# Reading a nanobody interface, variant by variant

The target is the acyl-CoA carboxylase epsilon subunit from Micromonosporaceae: MGTTSPTKGSGFLSDEADPTPNELVAIEREMPLIEAEVALVDAEIRMLTAEGGPSALDWRRLRRAEARVLREAAALASRPSTFPRRSAA

The starting binder is a nanobody (VHH): EVKLVESGGGLVQPGGSLRLSCAASGRTFSIYSMGWYRQTPGKQRDLVAGISPFGHAWYGDSVKGRFTISRDNTKNTVYLQMNSLKPEDTAVYYCAANIPDNVDWDDPDYWGQGTQVTVSS

Computed backbone of the complex, before any changes:
């Protein structure tokens, strides 16, 4: 199995072709974390581009976005997989 | 609960440098936002620099370019490298920490006891 699967199992979304059923399940499992990471990037950009420097609101937004990423990463690590993977620690 | 212990303060000449350290107890340091504040007598504590769990750093205008905040999550420690020190940097410096749900820098969840920095000839 290490020799090759030309069909990569690494959940990448860049291809022009439609995702496989396994890729769709992987996307759905990871989407909440991906969305949290996008929100974090948005908050980071606001911090870096704030006129006059970051406000208390900008700081709060960043911290909420960071907390969300940490919660979603923890939730993903503890969820049972729908693939035939071990979910045990 | 986390406990914060600052060290590295002292007396330094103008133009000199100091490095402050803040050691945190507890296993959750890596998810906290950390800040350095300073206070002169009769004034409120002002945020000097902050650093997020993801390493994003902010600086007050009066220290930007001269101070650098950093963190080492493996040692549960946050640092403030202070270069080109001026007499107006003289203050008690406090380390503070916020849990992720606390988004208000006016009221950090945990404070250290402070370390004195004095910049004088």
């Amino acid at each position: 199995m290490g020799t090759t699967s030309p069909t990569k199992g690494s959940g990448f979304l860049s291809d022009e072709a439609d995702p496989t059923p396994n890729e769709l399940v992987a996307i759905e499992r990871e989407m909440p974390l991906i969305e949290a990471e996008v929100a974090l990037v948005d908050a980071e950009i606001r911090m870096l581009t704030a006129e006059g420097g970051p406000s208390a609101l900008d700081w709060r937004r960043l911290r909420r976005a960071e907390a969300r990423v940490l919660r979603e990463a923890a939730a993903l690590a503890s969820r049972p997989s729908t693939f035939p993977r071990r979910s045990a620690a | 609960e986390v406990k914060l212990v600052e060290s590295g303060g002292g007396l330094v000449q103008p133009g000199g440098s100091l490095r402050l350290s803040c050691a945190a107890s507890g296993r959750t340091f890596s998810i906290y936002s950390m800040g350095w504040y300073r206070q002169t007598p009769g004034k409120q504590r002002d945020l000097v620099a902050g650093i997020s769990p993801f390493g994003h750093a902010w600086y007050g205008d009066s220290v930007k370019g001269r101070f650098t905040i950093s963190r080492d999550n493996t040692k549960n420690t946050v640092y403030l490298q202070m270069n080109s020190l001026k007499p107006e940097d003289t203050a008690v410096y406090y380390c503070a920490a916020n849990i992720p749900d606390n988004v208000d820098w006016d009221d950090p969840d945990y404070w250290g006891q402070g370390t004195q920095v004095t910049v004088s000839s």

The site lies on helices of the target. It mixes hydrophobic residues (Leu40, Met47, Leu48, Trp59, Leu62, Ala67, Val69, Leu70) with acidic Glu44 and Glu66 and basic Arg63, Arg64 and Arg71. The nanobody meets it with its three binding loops, CDR1, CDR2 and CDR3.

Every structure and outcome here is computed, not measured. Numbering runs sequentially along each chain and follows no antibody scheme. All edits are in the binder, and each variant is built from and compared with the current lead, initially the starting design.

## 1. H56Y and V103Y

In CDR2, His56 hydrogen-bonds to target Glu44 and touches Leu62. In CDR3, Val103 rests against target Arg60 and Arg64. How does tyrosine at both positions change affinity?

Result: It probably lowers it. The variant cannot be docked reliably, so no contacts explain the loss.

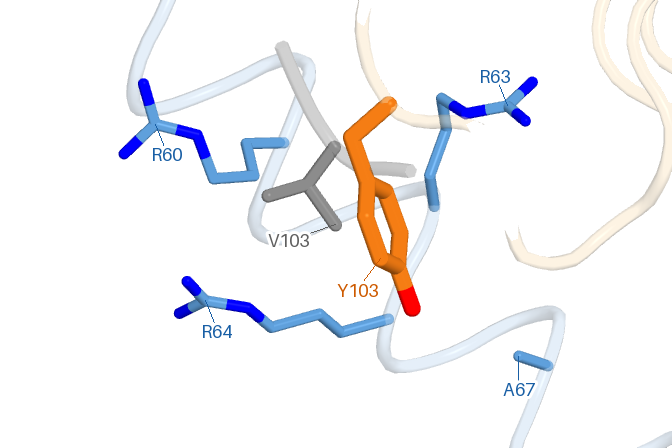
V103Y beside target Arg60, Arg63 and Arg64, with the old side chain gray, the new one orange and target residues blue. In every panel, a dashed line is a polar contact in that particular model; the description keeps to bonds found in a majority of the models.

## 2. H56S and W58L

His56 meets target Glu44 and Leu62, while its CDR2 neighbor Trp58 lies against target Pro54 and Trp59. Does shrinking both sacrifice binding strength?

Result: Yes, predicted strength falls. The binding geometry is uncertain, though removing two rings may leave less surface to bury.

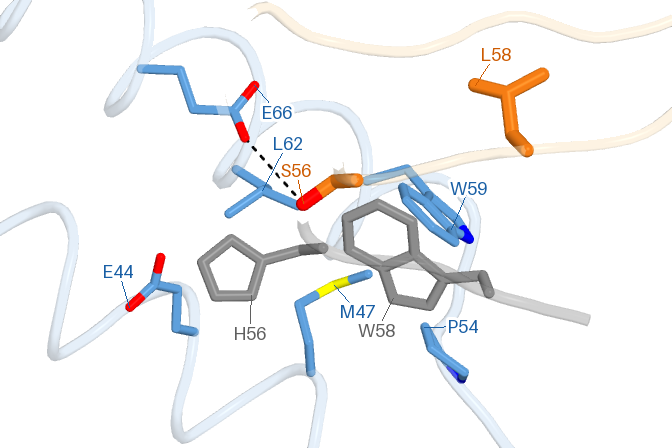
H56S and W58L near target Glu44, Pro54, Trp59 and Leu62.

## 3. S33F and H56W

Ser33 in CDR1 only grazes target Trp59, Arg63 and Glu66, and His56 sits at target Glu44 and Leu62. Does binding survive two larger aromatic side chains intact?

Result: Yes, and it is predicted to improve, making this the current lead. Trp56 keeps the hydrogen bond to target Glu44 and the Leu62 contact while reaching Met47, Leu48 and Trp59. Its indole plausibly suits this patch by combining an NH donor with a broad hydrophobic face. Phe33 leans on target Arg63, but its contribution cannot be separated.

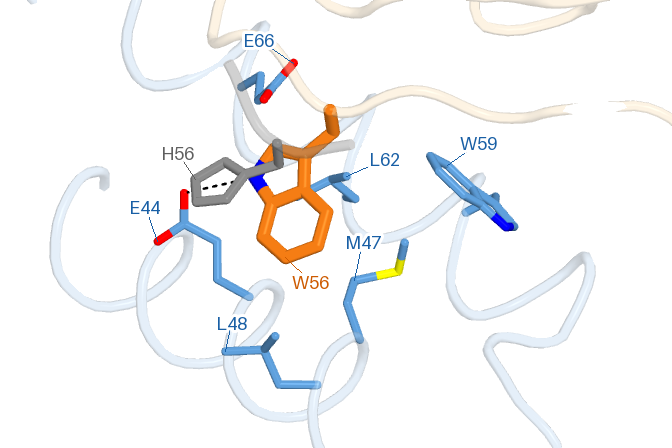
H56W among target Glu44, Met47, Leu48, Trp59 and Leu62.

## 4. F33H and V103Y

Phe33 touches target Arg63. Val103 contacts target Arg63 and Arg64, with a backbone hydrogen bond to the former. How do histidine and tyrosine here change affinity?

Result: They probably lower it sharply, and no dependable complex emerges. Both Tyr103 variants have lost, hinting that the ring is too bulky there.

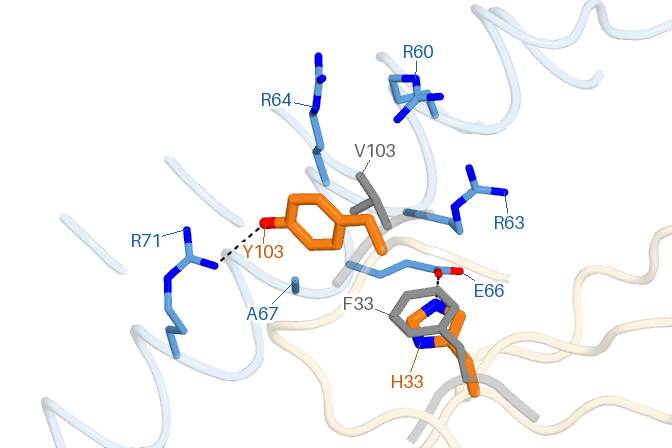
V103Y and F33H near target Arg60, Arg63, Arg64 and Glu66.

## 5. W56N and V103E

Trp56 spans target Glu44 and the neighboring hydrophobic patch, and Val103 lies along target Arg63 and Arg64. Does making both more polar sacrifice strength?

Result: Yes, the model gives up strength. Glu103 forms a salt bridge with target Arg64, and both Asn56 and Phe33 gain contact with target Glu66. However, Asn56 misses target Glu44, Met47, Leu48 and Trp59, which likely outweighs those gains.

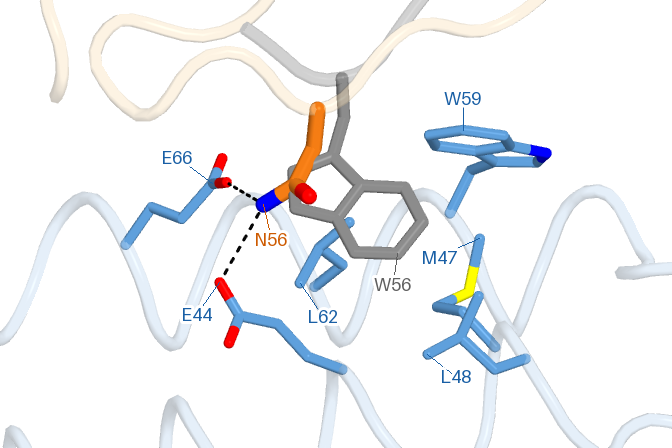
W56N with target Glu44, Met47, Leu48, Trp59, Leu62 and Glu66.

## 6. F33G and W58M

Phe33 presses against target Arg63, and Trp58 against target Trp59. Does binding survive trading these rings for glycine and methionine?

Result: Yes, and predicted binding improves greatly, so both edits join the current lead. Met58 retains the contact with target Trp59, Gly33 scarcely reaches target Arg63, and Val103 loses its backbone hydrogen bond. These contacts do not explain the gain, although relief of crowding is possible.

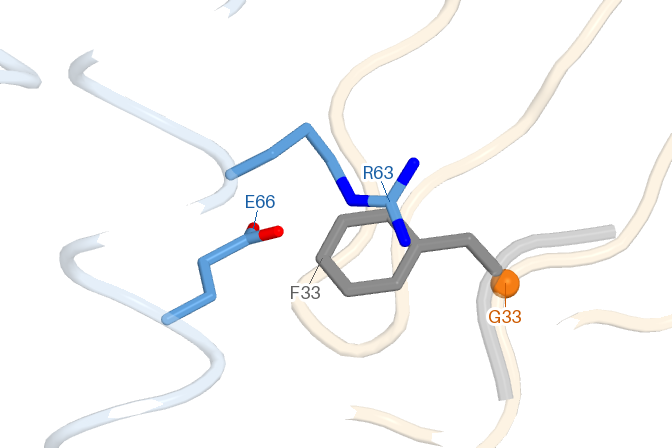
F33G beside target Arg63 and Glu66.

## 7. F54S and A57M

In CDR2, Phe54 nestles among target Leu40, Glu66, Val69 and Leu70, while Ala57 just brushes target Trp59. How do serine and methionine here change affinity?

Result: They probably lower it greatly. Ser54 hydrogen-bonds to target Glu66 but leaves Leu40, Val69 and Leu70, and Met57 adds little contact. Polar bonds seem a poor substitute for covering that hydrophobic surface.

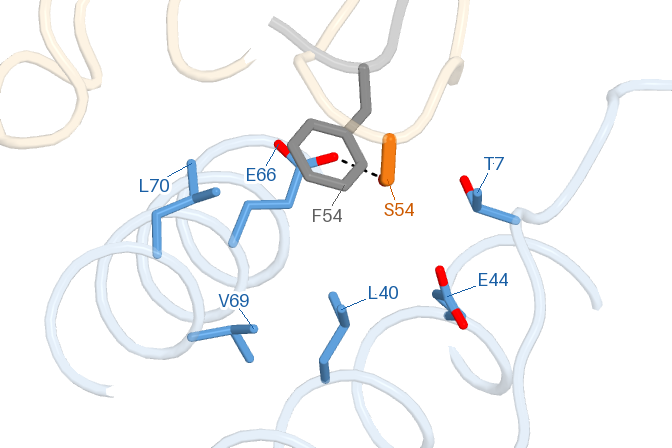
F54S among target Leu40, Glu66, Val69 and Leu70.

## 8. P53Y and W56H

Pro53 in CDR2 rests on target Leu70, and Trp56 covers the patch beside target Glu44. Does introducing tyrosine and restoring histidine sacrifice strength?

Result: Yes, a great deal in the prediction. The binder shifts, and although Tyr53 still meets target Leu70, His56 now engages only target Leu62 and Glu66. Binder Phe29 and Tyr32 gain contacts while Ile31, Met58 and Asn102 lose theirs, apparently a poor exchange.

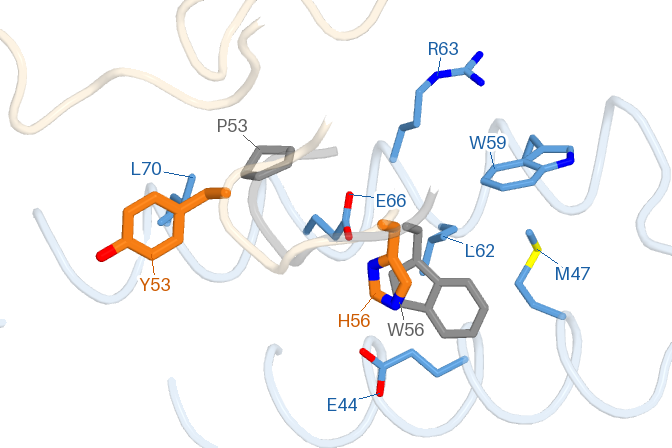
W56H and P53Y near target Glu44, Leu62, Glu66 and Leu70.

## 9. G33A and S52T

Gly33 hardly meets target Arg63, and Ser52 in CDR2 hydrogen-bonds to target Glu66. Does binding survive an extra methyl group on each?

Result: Yes, and computed binding improves, so this becomes the current lead. Thr52 keeps the hydrogen bond and adds packing against target Arg63 and Glu66, while Ala33 stays at the margin. Threonine looks the likelier contributor, though neither edit is tested alone.

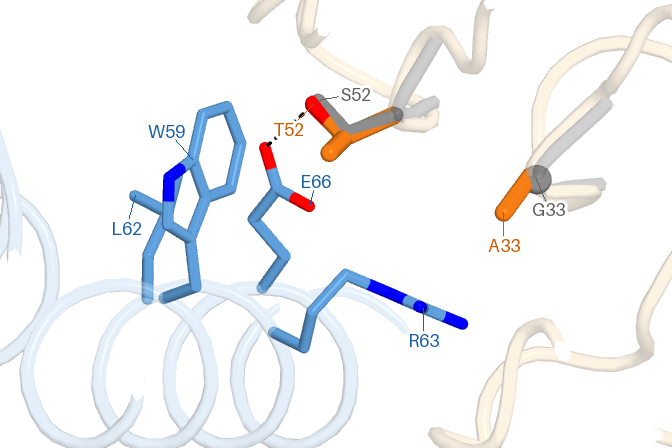
S52T and G33A beside target Trp59, Leu62, Arg63 and Glu66.

## 10. W56A and M58L

Trp56 bonds to target Glu44 and covers the adjoining patch, where Met58 also meets target Trp59. How do alanine and leucine here change affinity?

Result: They probably cut it severely. The binder's placement is unresolved, but alanine offers neither the indole's reach nor its hydrogen bond.

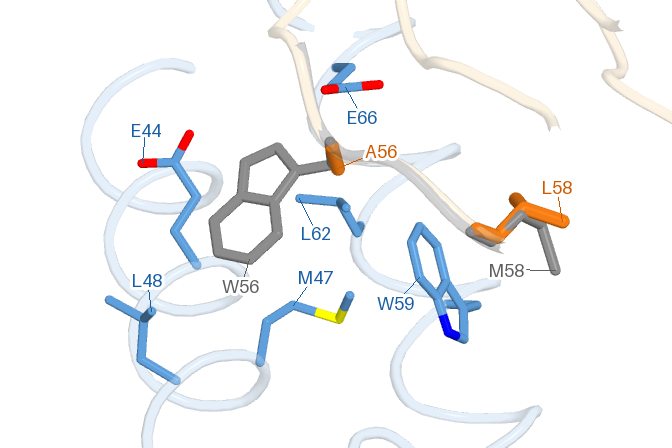
W56A and M58L, laid onto the earlier design's pose, near target Glu44, Met47 and Trp59.

## 11. F54L and D101R

Phe54 covers target Leu40, Val69 and Leu70 and makes a backbone hydrogen bond with Glu66. Asp101 in CDR3 only skims target Ala67 and Arg71. Do leucine and arginine here sacrifice strength?

Result: Yes, expected strength drops steeply. With no trustworthy structure, reduced packing at position 54 and repulsion from target Arg71 remain conjectures.

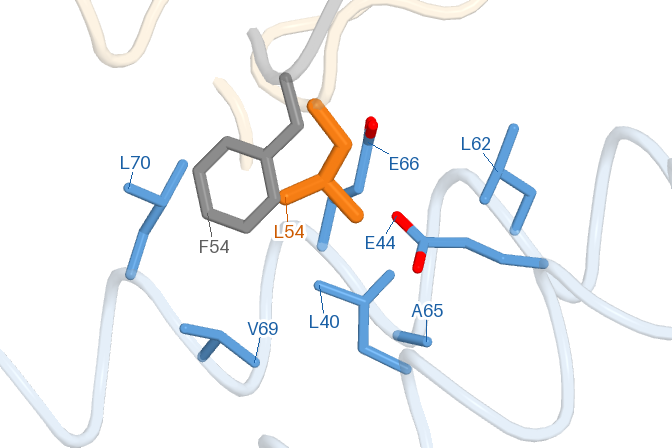
F54L, laid onto the earlier design's pose, among target Leu40, Glu66, Val69 and Leu70.

## 12. P53R and M58G

Pro53 touches target Leu70, and Met58 touches target Trp59. Does binding survive arginine and glycine in their places?

Result: No, it is predicted to weaken greatly. The model settles on no reliable arrangement. Both edits remove nonpolar side chains and could loosen CDR2.

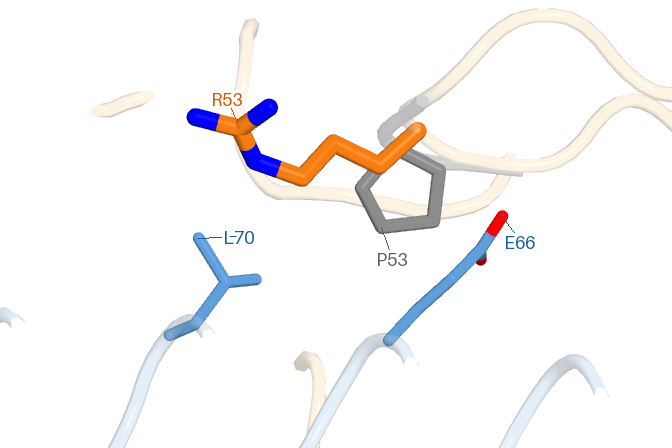
P53R beside target Glu66 and Leu70.

## 13. W56M and N98D

Trp56 engages target Glu44 and its hydrophobic neighbors, while Asn98 in CDR3 makes only faint contact with target Arg63. How do methionine and aspartate here change affinity?

Result: They probably lower it substantially. Met56 still reaches target Met47, Trp59 and Leu62 but loses Leu48 and Glu44, and Asp98 stays peripheral. Hydrophobicity alone appears insufficient at position 56.

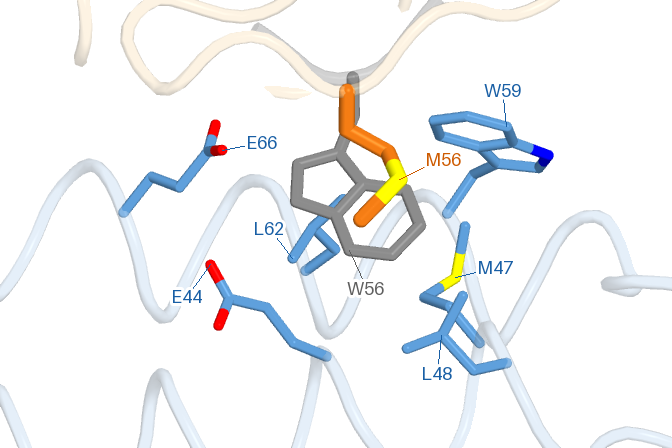
W56M among target Glu44, Met47, Leu48, Trp59 and Leu62.

## 14. F54S and A57L

Phe54 sits against target Leu40, Glu66, Val69 and Leu70, whereas Ala57 scarcely meets target Trp59. Does shrinking the first and enlarging the second sacrifice strength?

Result: Yes, the predicted cost is large. The new contacts are uncertain, but as in variant 7, bulk at position 57 seems unable to replace the ring.

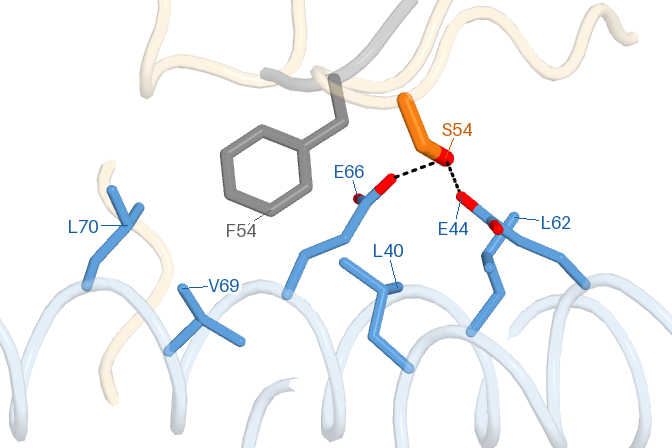
F54S near target Leu40, Glu66, Val69 and Leu70.

## 15. T52A and W56I

Thr52 hydrogen-bonds to target Glu66 and Trp56 to target Glu44, each with packing alongside. Does binding survive alanine and isoleucine here?

Result: No, modelled binding weakens sharply. No convincing complex results, perhaps because neither new side chain can donate a hydrogen bond to a glutamate.

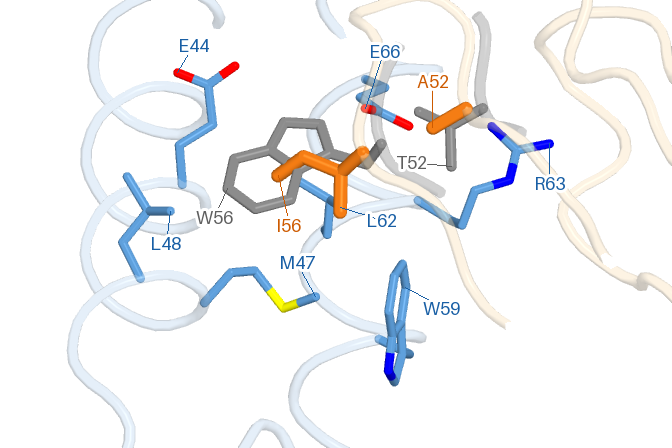
W56I and T52A near target Glu44, Trp59, Arg63 and Glu66.

## 16. P53E and D101Y

Pro53 lies against target Leu70, and Asp101 lightly brushes target Ala67 and Arg71. How do glutamate and tyrosine here change affinity?

Result: They probably lower it greatly. Glu53 gains a salt bridge with target Arg63, and Tyr101 reaches target Leu70 and Arg71. Yet Glu53 also sits close to the negative target Glu66, while binder Thr52 and Pro100 lose packing against target Arg63 and Ala67, respectively. Repulsion and a disturbed fit may outweigh the additions.

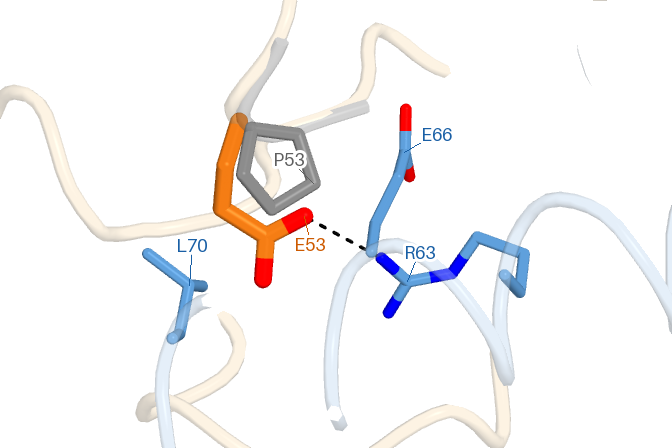
P53E beside target Arg63, Glu66 and Leu70.

## 17. P53T and F54L

Pro53 and Phe54 share target Leu70, with the ring extending to Leu40, Glu66 and Val69. Do threonine and leucine here sacrifice strength?

Result: Yes, computed strength declines. Thr53 keeps target Leu70 and adds a backbone hydrogen bond with Glu66, but Leu54 contacts only that glutamate. Leucine seems too short to span the hydrophobic patch.

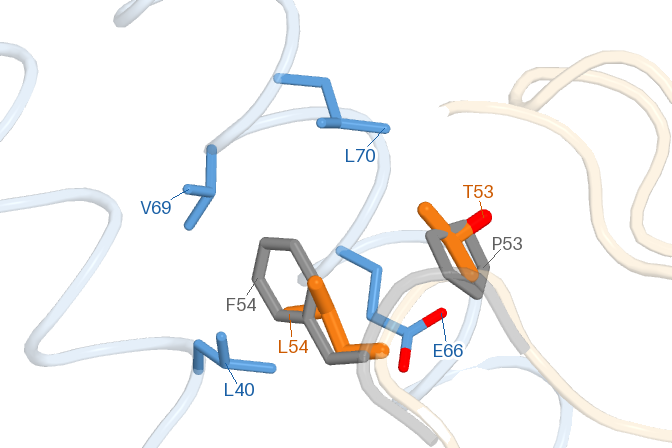
F54L and P53T among target Leu40, Glu66, Val69 and Leu70.

## 18. F54K and V103E

Phe54 covers the patch around target Val69, and Val103 rests along target Arg63 and Arg64. Does binding survive a charge at each position?

Result: No, it is expected to weaken severely. Glu103 forms a salt bridge with target Arg64, and binder Ile99 gains a backbone hydrogen bond with target Arg63, which Thr52 no longer packs against. Lys54 touches only target Glu66. As in variant 5, the salt bridge apparently cannot repay lost hydrophobic contact.

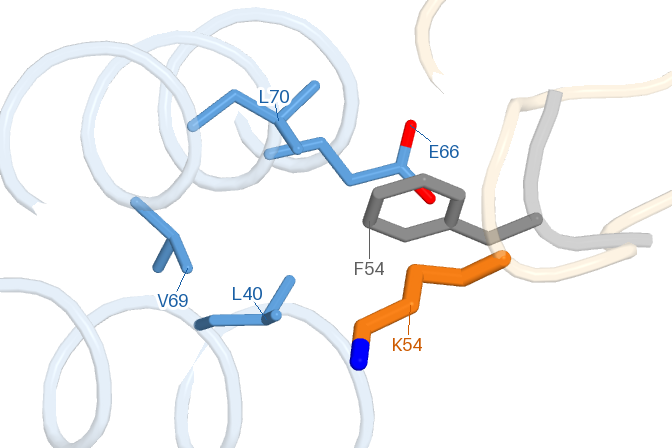
F54K among target Leu40, Glu66, Val69 and Leu70.

## 19. I31L and N102W

Ile31 in CDR1 touches target Leu70, and Asn102 in CDR3 makes a backbone hydrogen bond with target Arg63. How do leucine and tryptophan here change affinity?

Result: They probably lower it sharply. Leu31 keeps its contact, but Trp102 loses the hydrogen bond, and binder Thr52 loses its packing against the same arginine. The bulky indole may unsettle the fit around target Arg63.

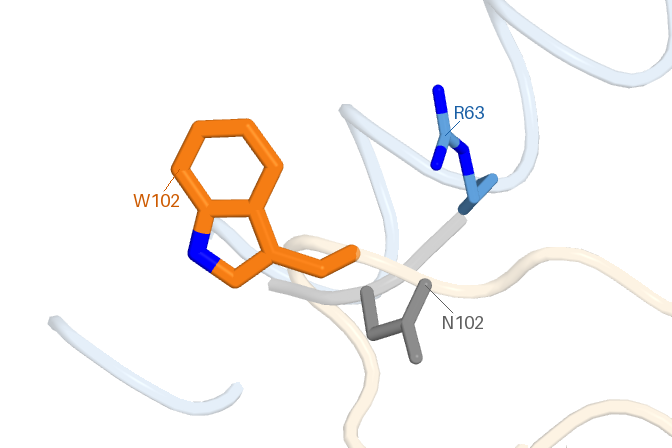
N102W beside target Arg63.

## The best design

Variant 9 ranks best overall. It carries S33A, S52T, H56W and W58M relative to the start and is predicted to bind far better, with a confidently modelled interface.

Its sequence is: EVKLVESGGGLVQPGGSLRLSCAASGRTFSIYAMGWYRQTPGKQRDLVAGITPFGWAMYGDSVKGRFTISRDNTKNTVYLQMNSLKPEDTAVYYCAANIPDNVDWDDPDYWGQGTQVTVSS

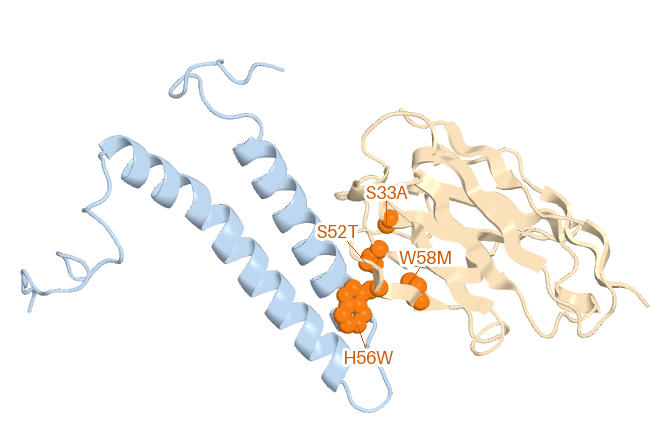
The whole final complex, with the target pale blue, the binder pale orange and side chains that differ from the start as orange spheres.

## What does this target want from a binder?

The predictions favor two aromatic anchors in CDR2. Phe54 spans target Leu40, Val69 and Leu70, while Trp56 hydrogen-bonds to target Glu44 and covers Met47, Leu48, Trp59 and Leu62. Every variant replacing either anchor ranks lower, although paired edits make each residue's share an inference.

Around them, the models favor threonine at 52 to bond with target Glu66, a small residue at 33 and flexible methionine at 58 against target Trp59. Nonpolar binder residues Ile31, Pro53 and Pro100 gather around target Leu70. In CDR3, Asn102 and compact Val103 hold the region of target Arg63 and Arg64.

The predictions argue against bulky rings at binder positions 102 and 103, charge at 53, and any trade of the anchors' hydrophobic coverage for an extra hydrogen bond or salt bridge.